A phenylalanine on a β-strand of PqqD offers a binder a flat, greasy surface in the midst of polar neighbors. Our target is this protein from Gammaproteobacteria, a small chaperone in pyrroloquinoline quinone biosynthesis, and its partner is an 82-residue minibinder.

The target sequence: MNYIDSVYEKYSDLTALPCYRKARKDGNFLIVMNDSLEIFYLTGVAKDIVEFIASGLKVGNLYKKLQEEYEVDPTTLKSDLLSFIKEMQWKSILSLKV

The starting binder: MEVEFDPKVSLKDADELIEAFKNGDDEKAIEKFREYVKKYGKNMEPFYNVYKSFYKYAKNKKERKRVKKILKEFKKILEEYQ

Here is the predicted structure of the unmutated complex.
Amino acid sequence: MNYIDSVYEKYSDLTALPCYRKARKDGNFLIVMNDSLEIFYLTGVAKDIVEFIASGLKVGNLYKKLQEEYEVDPTTLKSDLLSFIKEMQWKSILSLKV
Amino acid sequence: MEVEFDPKVSLKDADELIEAFKNGDDEKAIEKFREYVKKYGKNMEPFYNVYKSFYKYAKNKKERKRVKKILKEFKKILEEYQ
Repeated sequence: MNYIDSVYEKYSDLTALPCYRKARKDGNFLIVMNDSLEIFYLTGVAKDIVEFIASGLKVGNLYKKLQEEYEVDPTTLKSDLLSFIKEMQWKSILSLKV
Repeated sequence: MEVEFDPKVSLKDADELIEAFKNGDDEKAIEKFREYVKKYGKNMEPFYNVYKSFYKYAKNKKERKRVKKILKEFKKILEEYQ
């Protein structure tokens, strides 16, 4: 098991939840305001992920859903997902809970 | 997957470019990108990055090949603008 897989396994049972103040769809964009009133424009896979976790979703189930939708190498997806979750936590768009 | 942009381009124009991809209208995507590079200049670079994300997260090899060709045209357009 490589390093990415080891780090990812720590996240797979955590639940991703929105923590933004509000979100609005406009065409192909999800427009998100965090609690600091910062505005972010999400599209593509980023928009899909934030929509998928709207009612809470385990990171492991999010991974499986993305694997079904896209042709992407498993290790690449795990690495990208970890980076995306870190970025979204930093931007106060999503949070993780046990 | 980390597609995020600062709206220095109108959302209507940005949406038309993304909608062209979703509709499989590659000629329209290229035409609109060329038009918007003239209008917005280097502020169109985030949309080149959006299409790179469509390449990385393509649904299958056929779609990946389509997007690769579009990206080649987008790169030429950006280079011609310089």

That phenylalanine is the target's Phe29, and the binder's first helix lies across it. The binder's N-terminal loop runs past target Tyr41, while the loop after its third helix reaches toward target Glu71 and Asp80. Every structure here is a prediction, and every verdict on binding is computed from those structures, not measured. Each round mutates the running best binder and is compared with it.

## Round 1: Positions 5 and 15

What does p.Phe5Gln/p.Asp15Asn do to the starting design? It is predicted to stabilize the complex, and becomes the running best.

In the first helix, binder Asp15 touched target Gly27 and hydrogen-bonded to Asn28. Asn15 bonds to the backbones of target Asp26 and Asn28 and to the Asp26 side chain, and also meets Phe29. A neutral amide plausibly suits this acidic neighbor better than another carboxylate. In the N-terminal loop, position 5 trades target Phe29 and Tyr41 for Phe40, while binder Val3 gains target Phe40, Leu42 and Met88. Either mutation could be responsible.

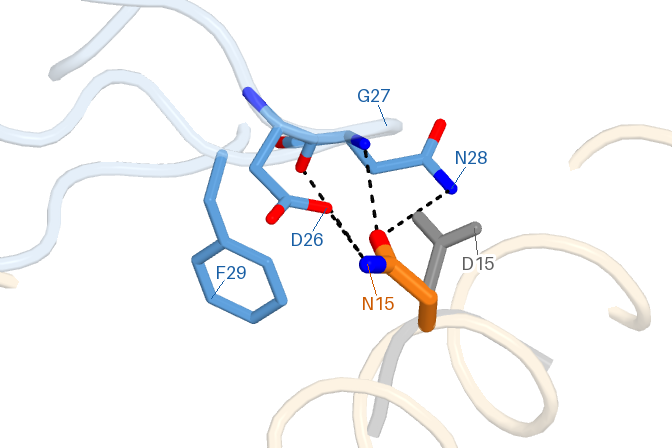
The binder's p.Asp15Asn beside target Asp26, Gly27, Asn28 and Phe29, with the old side chain gray, the new one orange and the target blue. Each close-up shows one of several predicted models, with close polar atoms joined by dashes; some don't hold up in repeat predictions, and the text doesn't count them.

## Round 2: Positions 47 and 57

How does p.Phe47Leu/p.Tyr57Arg fare? The pair is predicted to destabilize the complex severely, and no reliable binding mode emerges.

The binder's loop residue Tyr57 nestled among target Val45, Tyr70, Val72 and Leu77 and hydrogen-bonded to Asp80. Arginine could pair with that acid, but would probably fit the greasy surroundings poorly. Binder Phe47, in the third helix, only grazed target Phe29, though it may support the fold.

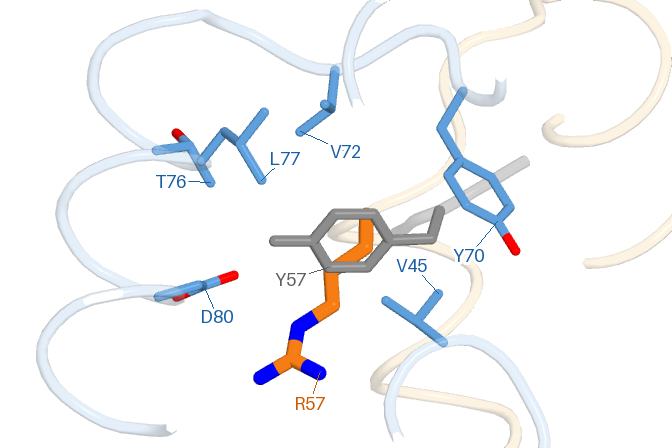
p.Tyr57Arg, overlaid on the earlier pose, with target Val45, Tyr70, Val72, Leu77 and Asp80.

## Round 3: Positions 5, 11, 32 and 60

What about p.Gln5Pro/p.Leu11Ala/p.Lys32Leu/p.Asn60Thr? Strong destabilization is predicted, with the binder's placement left uncertain.

Leu11, in the binder's first helix, covered target Asp26, Phe29 and Tyr41, and alanine is probably too short to do so. Proline constrains the loop where Gln5 met target Phe40. Binder Lys32 had no steady contact and Asn60 only brushed target Glu71, making them less obvious suspects.

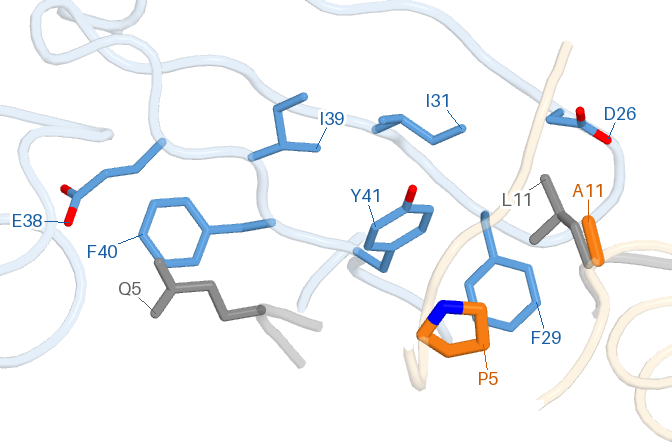
p.Leu11Ala and p.Gln5Pro, overlaid on the earlier pose, with target Asp26, Phe29, Phe40 and Tyr41.

## Round 4: Positions 4, 11, 22 and 54

Where does p.Glu4Asp/p.Leu11Ile/p.Lys22Arg/p.Phe54Tyr lead? These conservative swaps are predicted to destabilize the complex greatly.

The contacts hardly explain it. Binder Asp4 keeps the backbone hydrogen bond to target Tyr41, Ile11 keeps leucine's partners, Arg22 still bonds to target Asn28, and Tyr54 remains peripheral. The visible loss is binder Val3's contact with target Lys91.

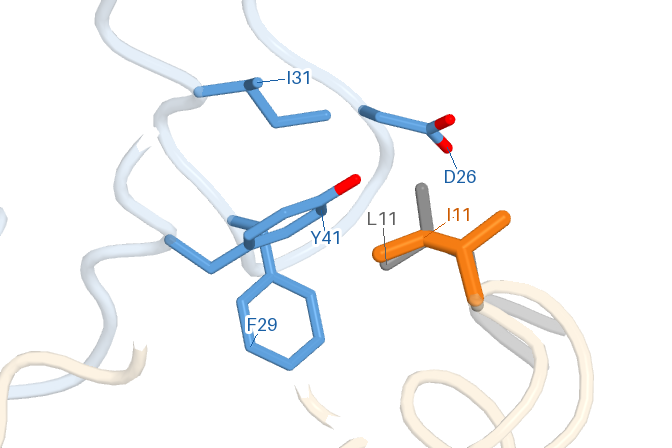
p.Leu11Ile with target Asp26, Phe29, Ile31 and Tyr41.

## Round 5: Positions 2 and 56

Does p.Glu2Tyr/p.Lys56Arg shift the balance? Predicted stability stays about the same, so the running best stands.

Near the binder's N-terminus, Glu2 only skimmed the target, whereas Tyr2 rests against target Phe29, Leu42 and Thr43. At the end of the third helix, Arg56 preserves lysine's salt bridge to target Asp80. The added contact brings no evident net gain.

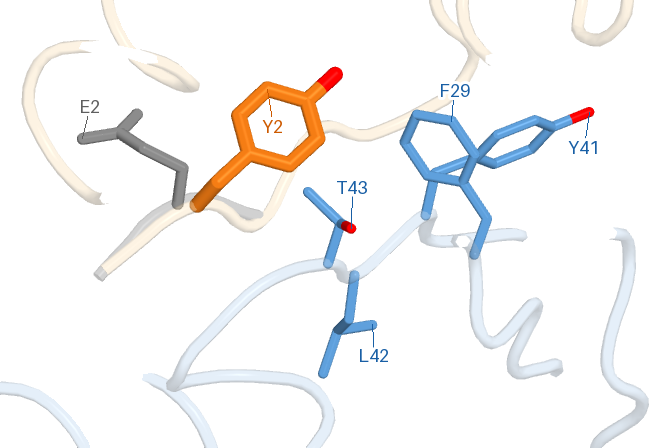
p.Glu2Tyr with target Phe29, Tyr41, Leu42 and Thr43.

## Round 6: Positions 2 and 50

And p.Glu2Tyr/p.Val50Ile? The complex is predicted to be about as stable as before, and neither mutation is kept.

Binder Tyr2 again reaches target Phe29 and Thr43. In the third helix, Ile50 leans on target Thr43 just as valine did, so its extra carbon finds no new partner. Binder Lys61 also settles against target Glu71.

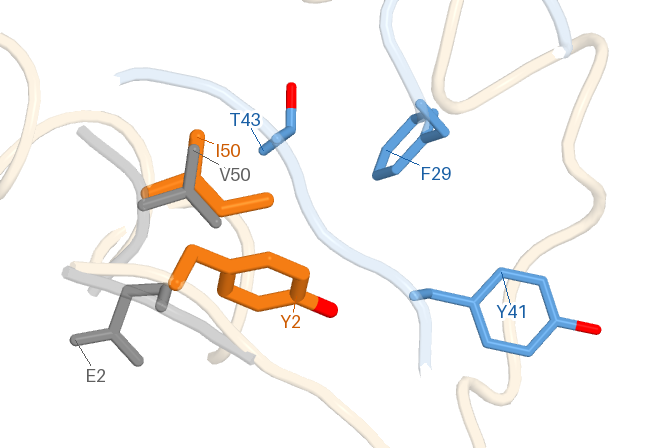
p.Glu2Tyr and p.Val50Ile with target Phe29, Tyr41 and Thr43.

## Round 7: Positions 3, 7, 14 and 61

What follows from p.Val3Pro/p.Pro7Lys/p.Ala14Phe/p.Lys61Met? The set is predicted to destabilize the complex sharply, leaving no dependable arrangement of the chains.

Binder Val3 sat against target Phe40, Leu42, Met88 and Lys91, Pro7 against Tyr41, and Ala14 against Phe29. Moving a proline may reshape the N-terminal loop, and phenylalanine may overcrowd alanine's spot. Binder Lys61 bonded to target Glu71 through its backbone, which methionine could also do.

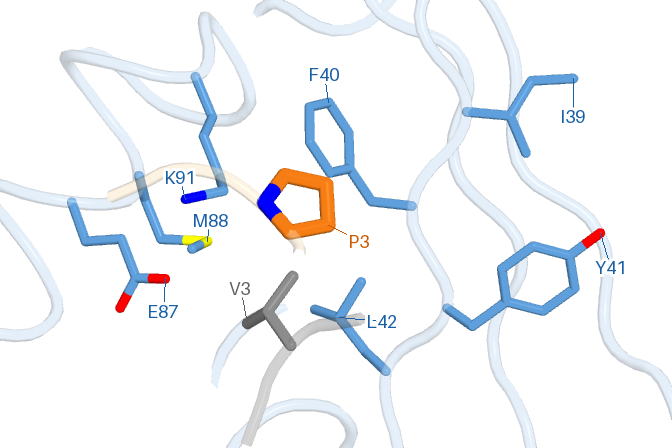
p.Val3Pro, overlaid on the earlier pose, with target Phe40, Leu42, Met88 and Lys91.

## Round 8: Positions 15, 18, 22 and 56

What comes of p.Asn15Arg/p.Ile18Asn/p.Lys22Gln/p.Lys56Arg? It is predicted to destabilize the complex.

Binder Arg15 forms a salt bridge with target Asp26 but gives up asparagine's backbone bonds. Ile18 lay against target Asn28, Phe29 and Thr43; Asn18 keeps Phe29 and hydrogen-bonds to Thr43. Gln22 moves its hydrogen bond from target Asn28 to Thr43, while Arg56 retains Asp80 and adds Thr76. Binder Leu11 slips off target Asp26 and Phe29 toward Ile31. The new polar links apparently fail to repay the disturbed fit of the first helix.

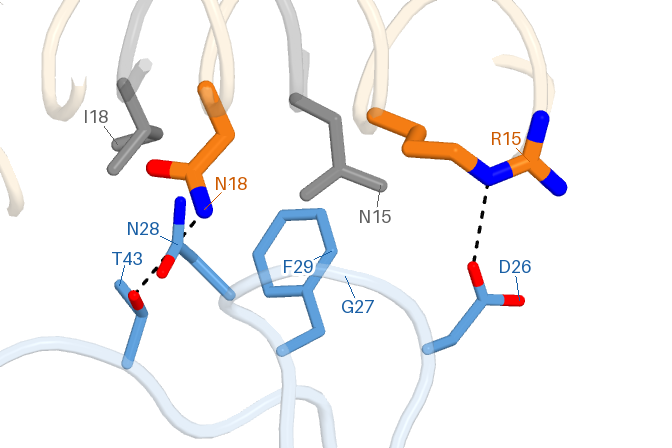
p.Asn15Arg and p.Ile18Asn with target Asp26, Gly27, Asn28, Phe29 and Thr43.

## Round 9: Positions 1, 7, 58 and 59

How does the complex take p.Met1Phe/p.Pro7Trp/p.Ala58Tyr/p.Lys59His? The prediction is heavy destabilization, without a trustworthy docked structure.

Binder Met1 fitted among target Val45, Ile49, Asp80 and Phe84, where a rigid ring may adapt less well than a flexible chain. The other rings replace loop residues: Pro7 by target Tyr41, Ala58 with its backbone bond to Glu71, and Lys59 loosely beside Glu69. Crowding is plausible, but cannot be pinned on one position.

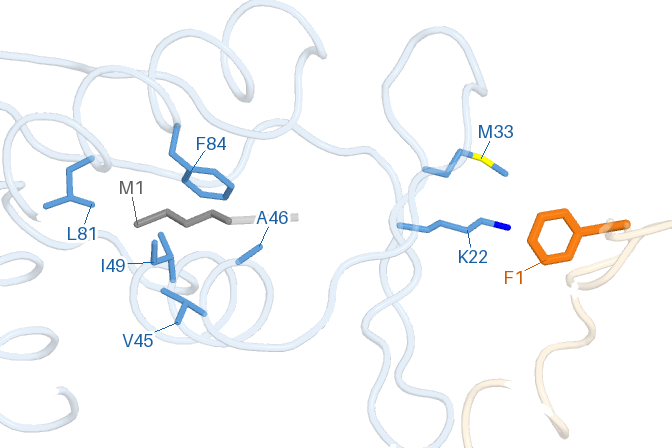
p.Met1Phe, overlaid on the earlier pose, with target Val45, Ala46, Ile49, Leu81 and Phe84.

## Round 10: Positions 2, 15, 18 and 57

What happens with p.Glu2Lys/p.Asn15Val/p.Ile18Tyr/p.Tyr57Gly? The complex is predicted to be far less stable, and its geometry is unresolved.

In the binder, valine cannot supply Asn15's side-chain hydrogen bonds, tyrosine adds bulk beside target Phe29, and glycine vacates the pocket by target Val45 and Leu77. Any of these could matter more than reversing the charge of loosely engaged Glu2.

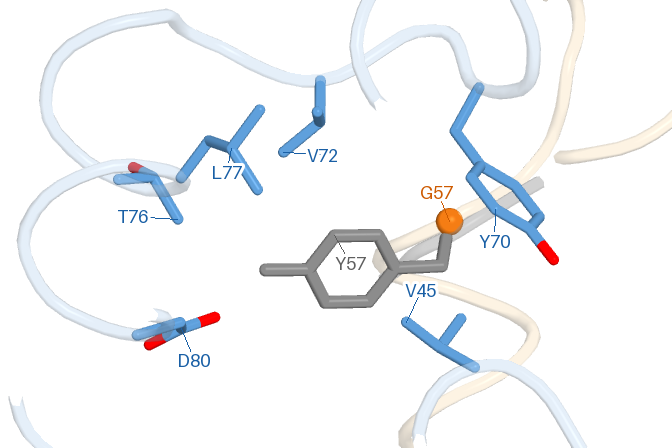
p.Tyr57Gly, overlaid on the earlier pose, with target Val45, Tyr70, Val72, Leu77 and Asp80.

## Round 11: Positions 1 and 57

What is the effect of p.Met1Tyr/p.Tyr57Phe? Together they are predicted to destabilize the complex drastically, with no convincing fit found.

Binder Phe57 keeps the ring but lacks the hydroxyl for bonding to target Asp80. Meanwhile Tyr1 brings a stiff, polar-tipped ring to methionine's largely hydrophobic site. Both original residues touched target Val45 and Asp80, so the pair may disrupt one shared patch.

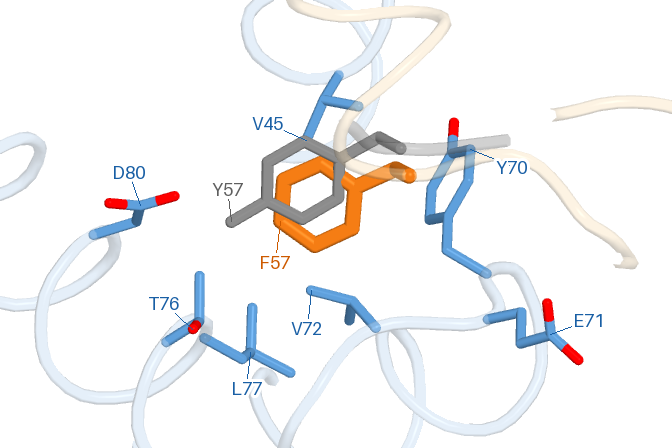
p.Tyr57Phe, overlaid on the earlier pose, with target Val45, Tyr70, Val72, Leu77 and Asp80.

## Round 12: Positions 47 and 61

How does p.Phe47Leu/p.Lys61Tyr compare? A large loss of stability is predicted, and the binder cannot be placed with confidence.

The old contacts explain little: binder Phe47 was marginal to target Phe29, and Lys61, in the fourth helix, used its backbone to reach Glu71. Since p.Phe47Leu also appeared in round 2, it may matter indirectly, and that earlier result cannot be charged to Arg57 alone.

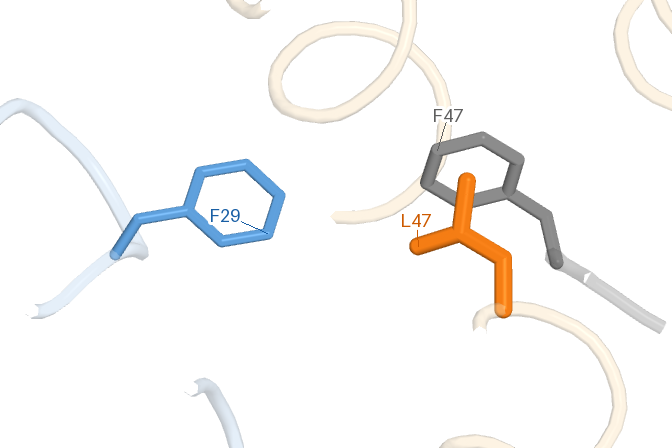
p.Phe47Leu with target Phe29.

## Round 13: Positions 22 and 56

What does p.Lys22Met/p.Lys56Ala bring? Replacing these lysines is predicted to destabilize the complex.

Binder Met22 cannot keep the hydrogen bond to target Asn28, and Ala56 loses the salt bridge to Asp80. Binder Glu19 also lets go of target Asn28, and Val50 of Thr43. Gains elsewhere, including binder Val3 against target Phe84, seem not to replace those polar anchors.

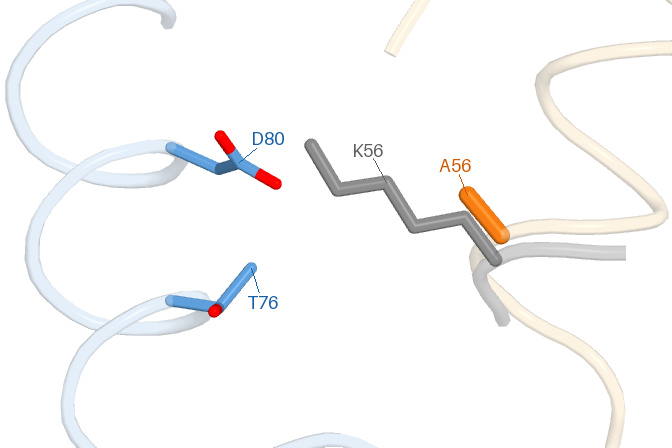
p.Lys56Ala with target Thr76 and Asp80.

## Round 14: Positions 2, 50, 56 and 58

What results from p.Glu2Tyr/p.Val50Ile/p.Lys56Arg/p.Ala58Pro? The combination is predicted to stabilize the complex, and it becomes the running best.

Binder Tyr2 rests on target Thr43, Ile50 now reaches Phe29 as well as Thr43, and Arg56 holds the Asp80 salt bridge. Pro58 keeps alanine's backbone bond to target Glu71 and may stiffen the loop carrying Tyr57. Binder Lys61 swaps its hydrogen bond to target Glu71 for simple contact, and Arg64 loses its salt bridge there. Proline is the ingredient absent from rounds 5 and 6, but the gain may need the combination.

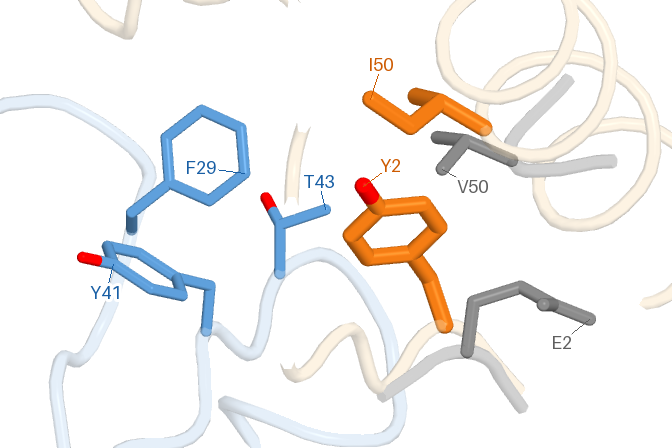
p.Glu2Tyr and p.Val50Ile with target Phe29, Tyr41 and Thr43.

## Round 15: Positions 2 and 58

What if p.Tyr2Glu/p.Pro58Ala restores two original residues? The reversal is predicted to destabilize the complex, so tyrosine and proline stay.

Binder Glu2 makes only glancing contact, while Ala58 keeps the backbone bond to target Glu71 and Arg64 regains its salt bridge. However, binder Ile50 leaves target Phe29, Ile18 leaves Thr43, and Asn15 loses a bond to Asn28. Tyr2, Pro58 or both apparently help seat the helices.

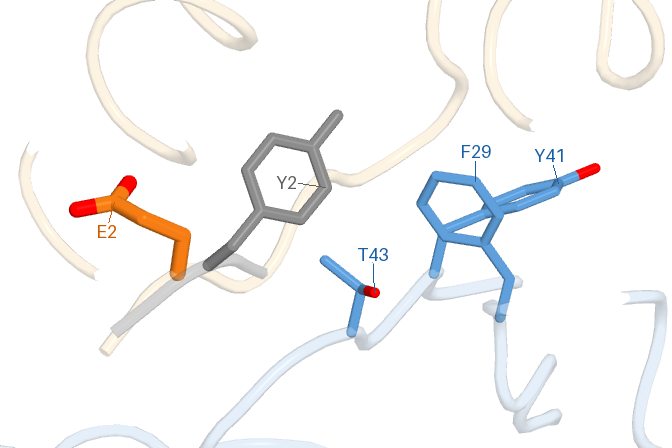
p.Tyr2Glu with target Phe29, Tyr41 and Thr43.

## Round 16: Positions 18 and 58

How does p.Ile18Pro/p.Pro58Asp turn out? It is predicted to destabilize the complex profoundly, and no credible binding mode remains.

Proline probably kinks the binder's first helix just where Ile18 met target Asn28, Phe29 and Thr43. Asp58 frees the loop and puts a negative charge near target Glu71, which may repel it.

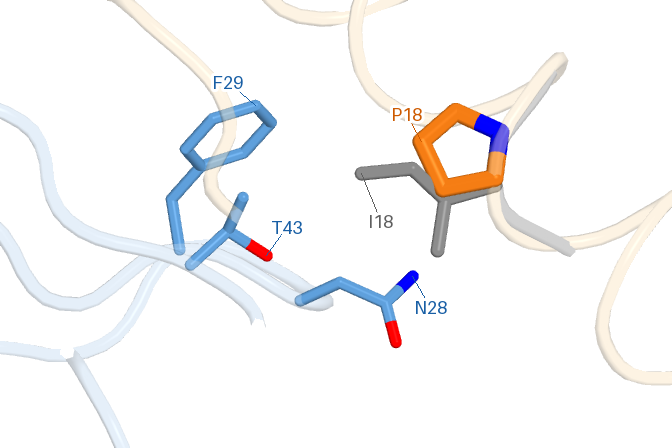
p.Ile18Pro, overlaid on the earlier pose, with target Asn28, Phe29 and Thr43.

## Round 17: Positions 57 and 59

What does p.Tyr57Met/p.Lys59Leu change? Major destabilization is predicted, with the binder's position in doubt.

Methionine is greasy enough for binder Tyr57's pocket, but lacks the ring and the hydroxyl that served target Asp80. Binder Lys59 lay against target Tyr70 and formed a salt bridge with Glu69, which leucine cannot do. Both losses may contribute.

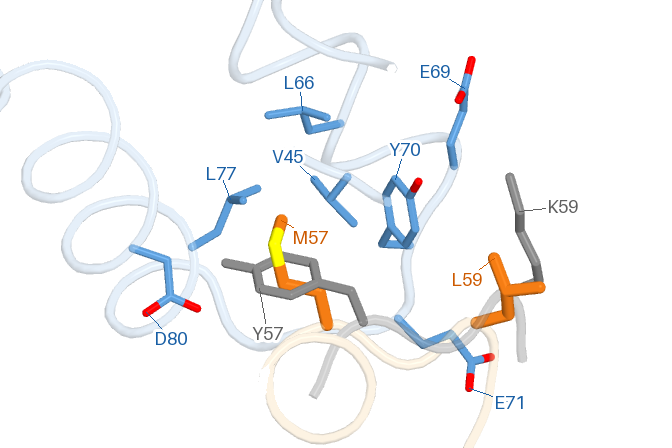
p.Tyr57Met and p.Lys59Leu, overlaid on the earlier pose, with target Val45, Glu69, Tyr70, Leu77 and Asp80.

## What PqqD asks of a binder

The best design overall comes from round 14: MYVEQDPKVSLKDANELIEAFKNGDDEKAIEKFREYVKKYGKNMEPFYNIYKSFYRYPKNKKERKRVKKILKEFKKILEEYQ

It carries p.Glu2Tyr/p.Phe5Gln/p.Asp15Asn/p.Val50Ile/p.Lys56Arg/p.Ala58Pro, and its confidently modelled complex is predicted to be far more stable than the starting one.

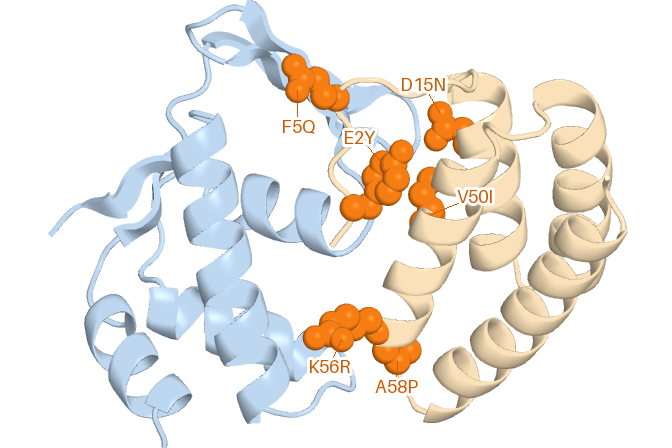
The final complex, with the target pale blue, the binder pale orange and side chains that differ from the start as orange spheres.

Around target Phe29, the predictions favor aliphatic binder side chains at 11, 18 and 50, with a small alanine at 14. At the polar rim, they favor binder Asn15 for target Asp26 and Asn28, and a hydrogen-bond donor such as Lys22 for Asn28. In the binder's N-terminal loop, the preferred design has flexible Met1 and compact Val3 against the target's hydrophobic surface, with Tyr2, Gln5 and Pro7 alongside.

Near target Asp80, the predictions favor a positive charge at binder position 56 and tyrosine at 57, whose ring suits the greasy pocket while its hydroxyl can reach the acid. Pro58 and Lys59 complete that loop beside target Glu71 and Glu69.

The predictions disfavor designs that replace binder Tyr57 or Phe47, put rings at 1, place proline in the first helix or strip the charges from 22 and 56. Since mutations always came in groups, these preferences are inferences about which ones mattered.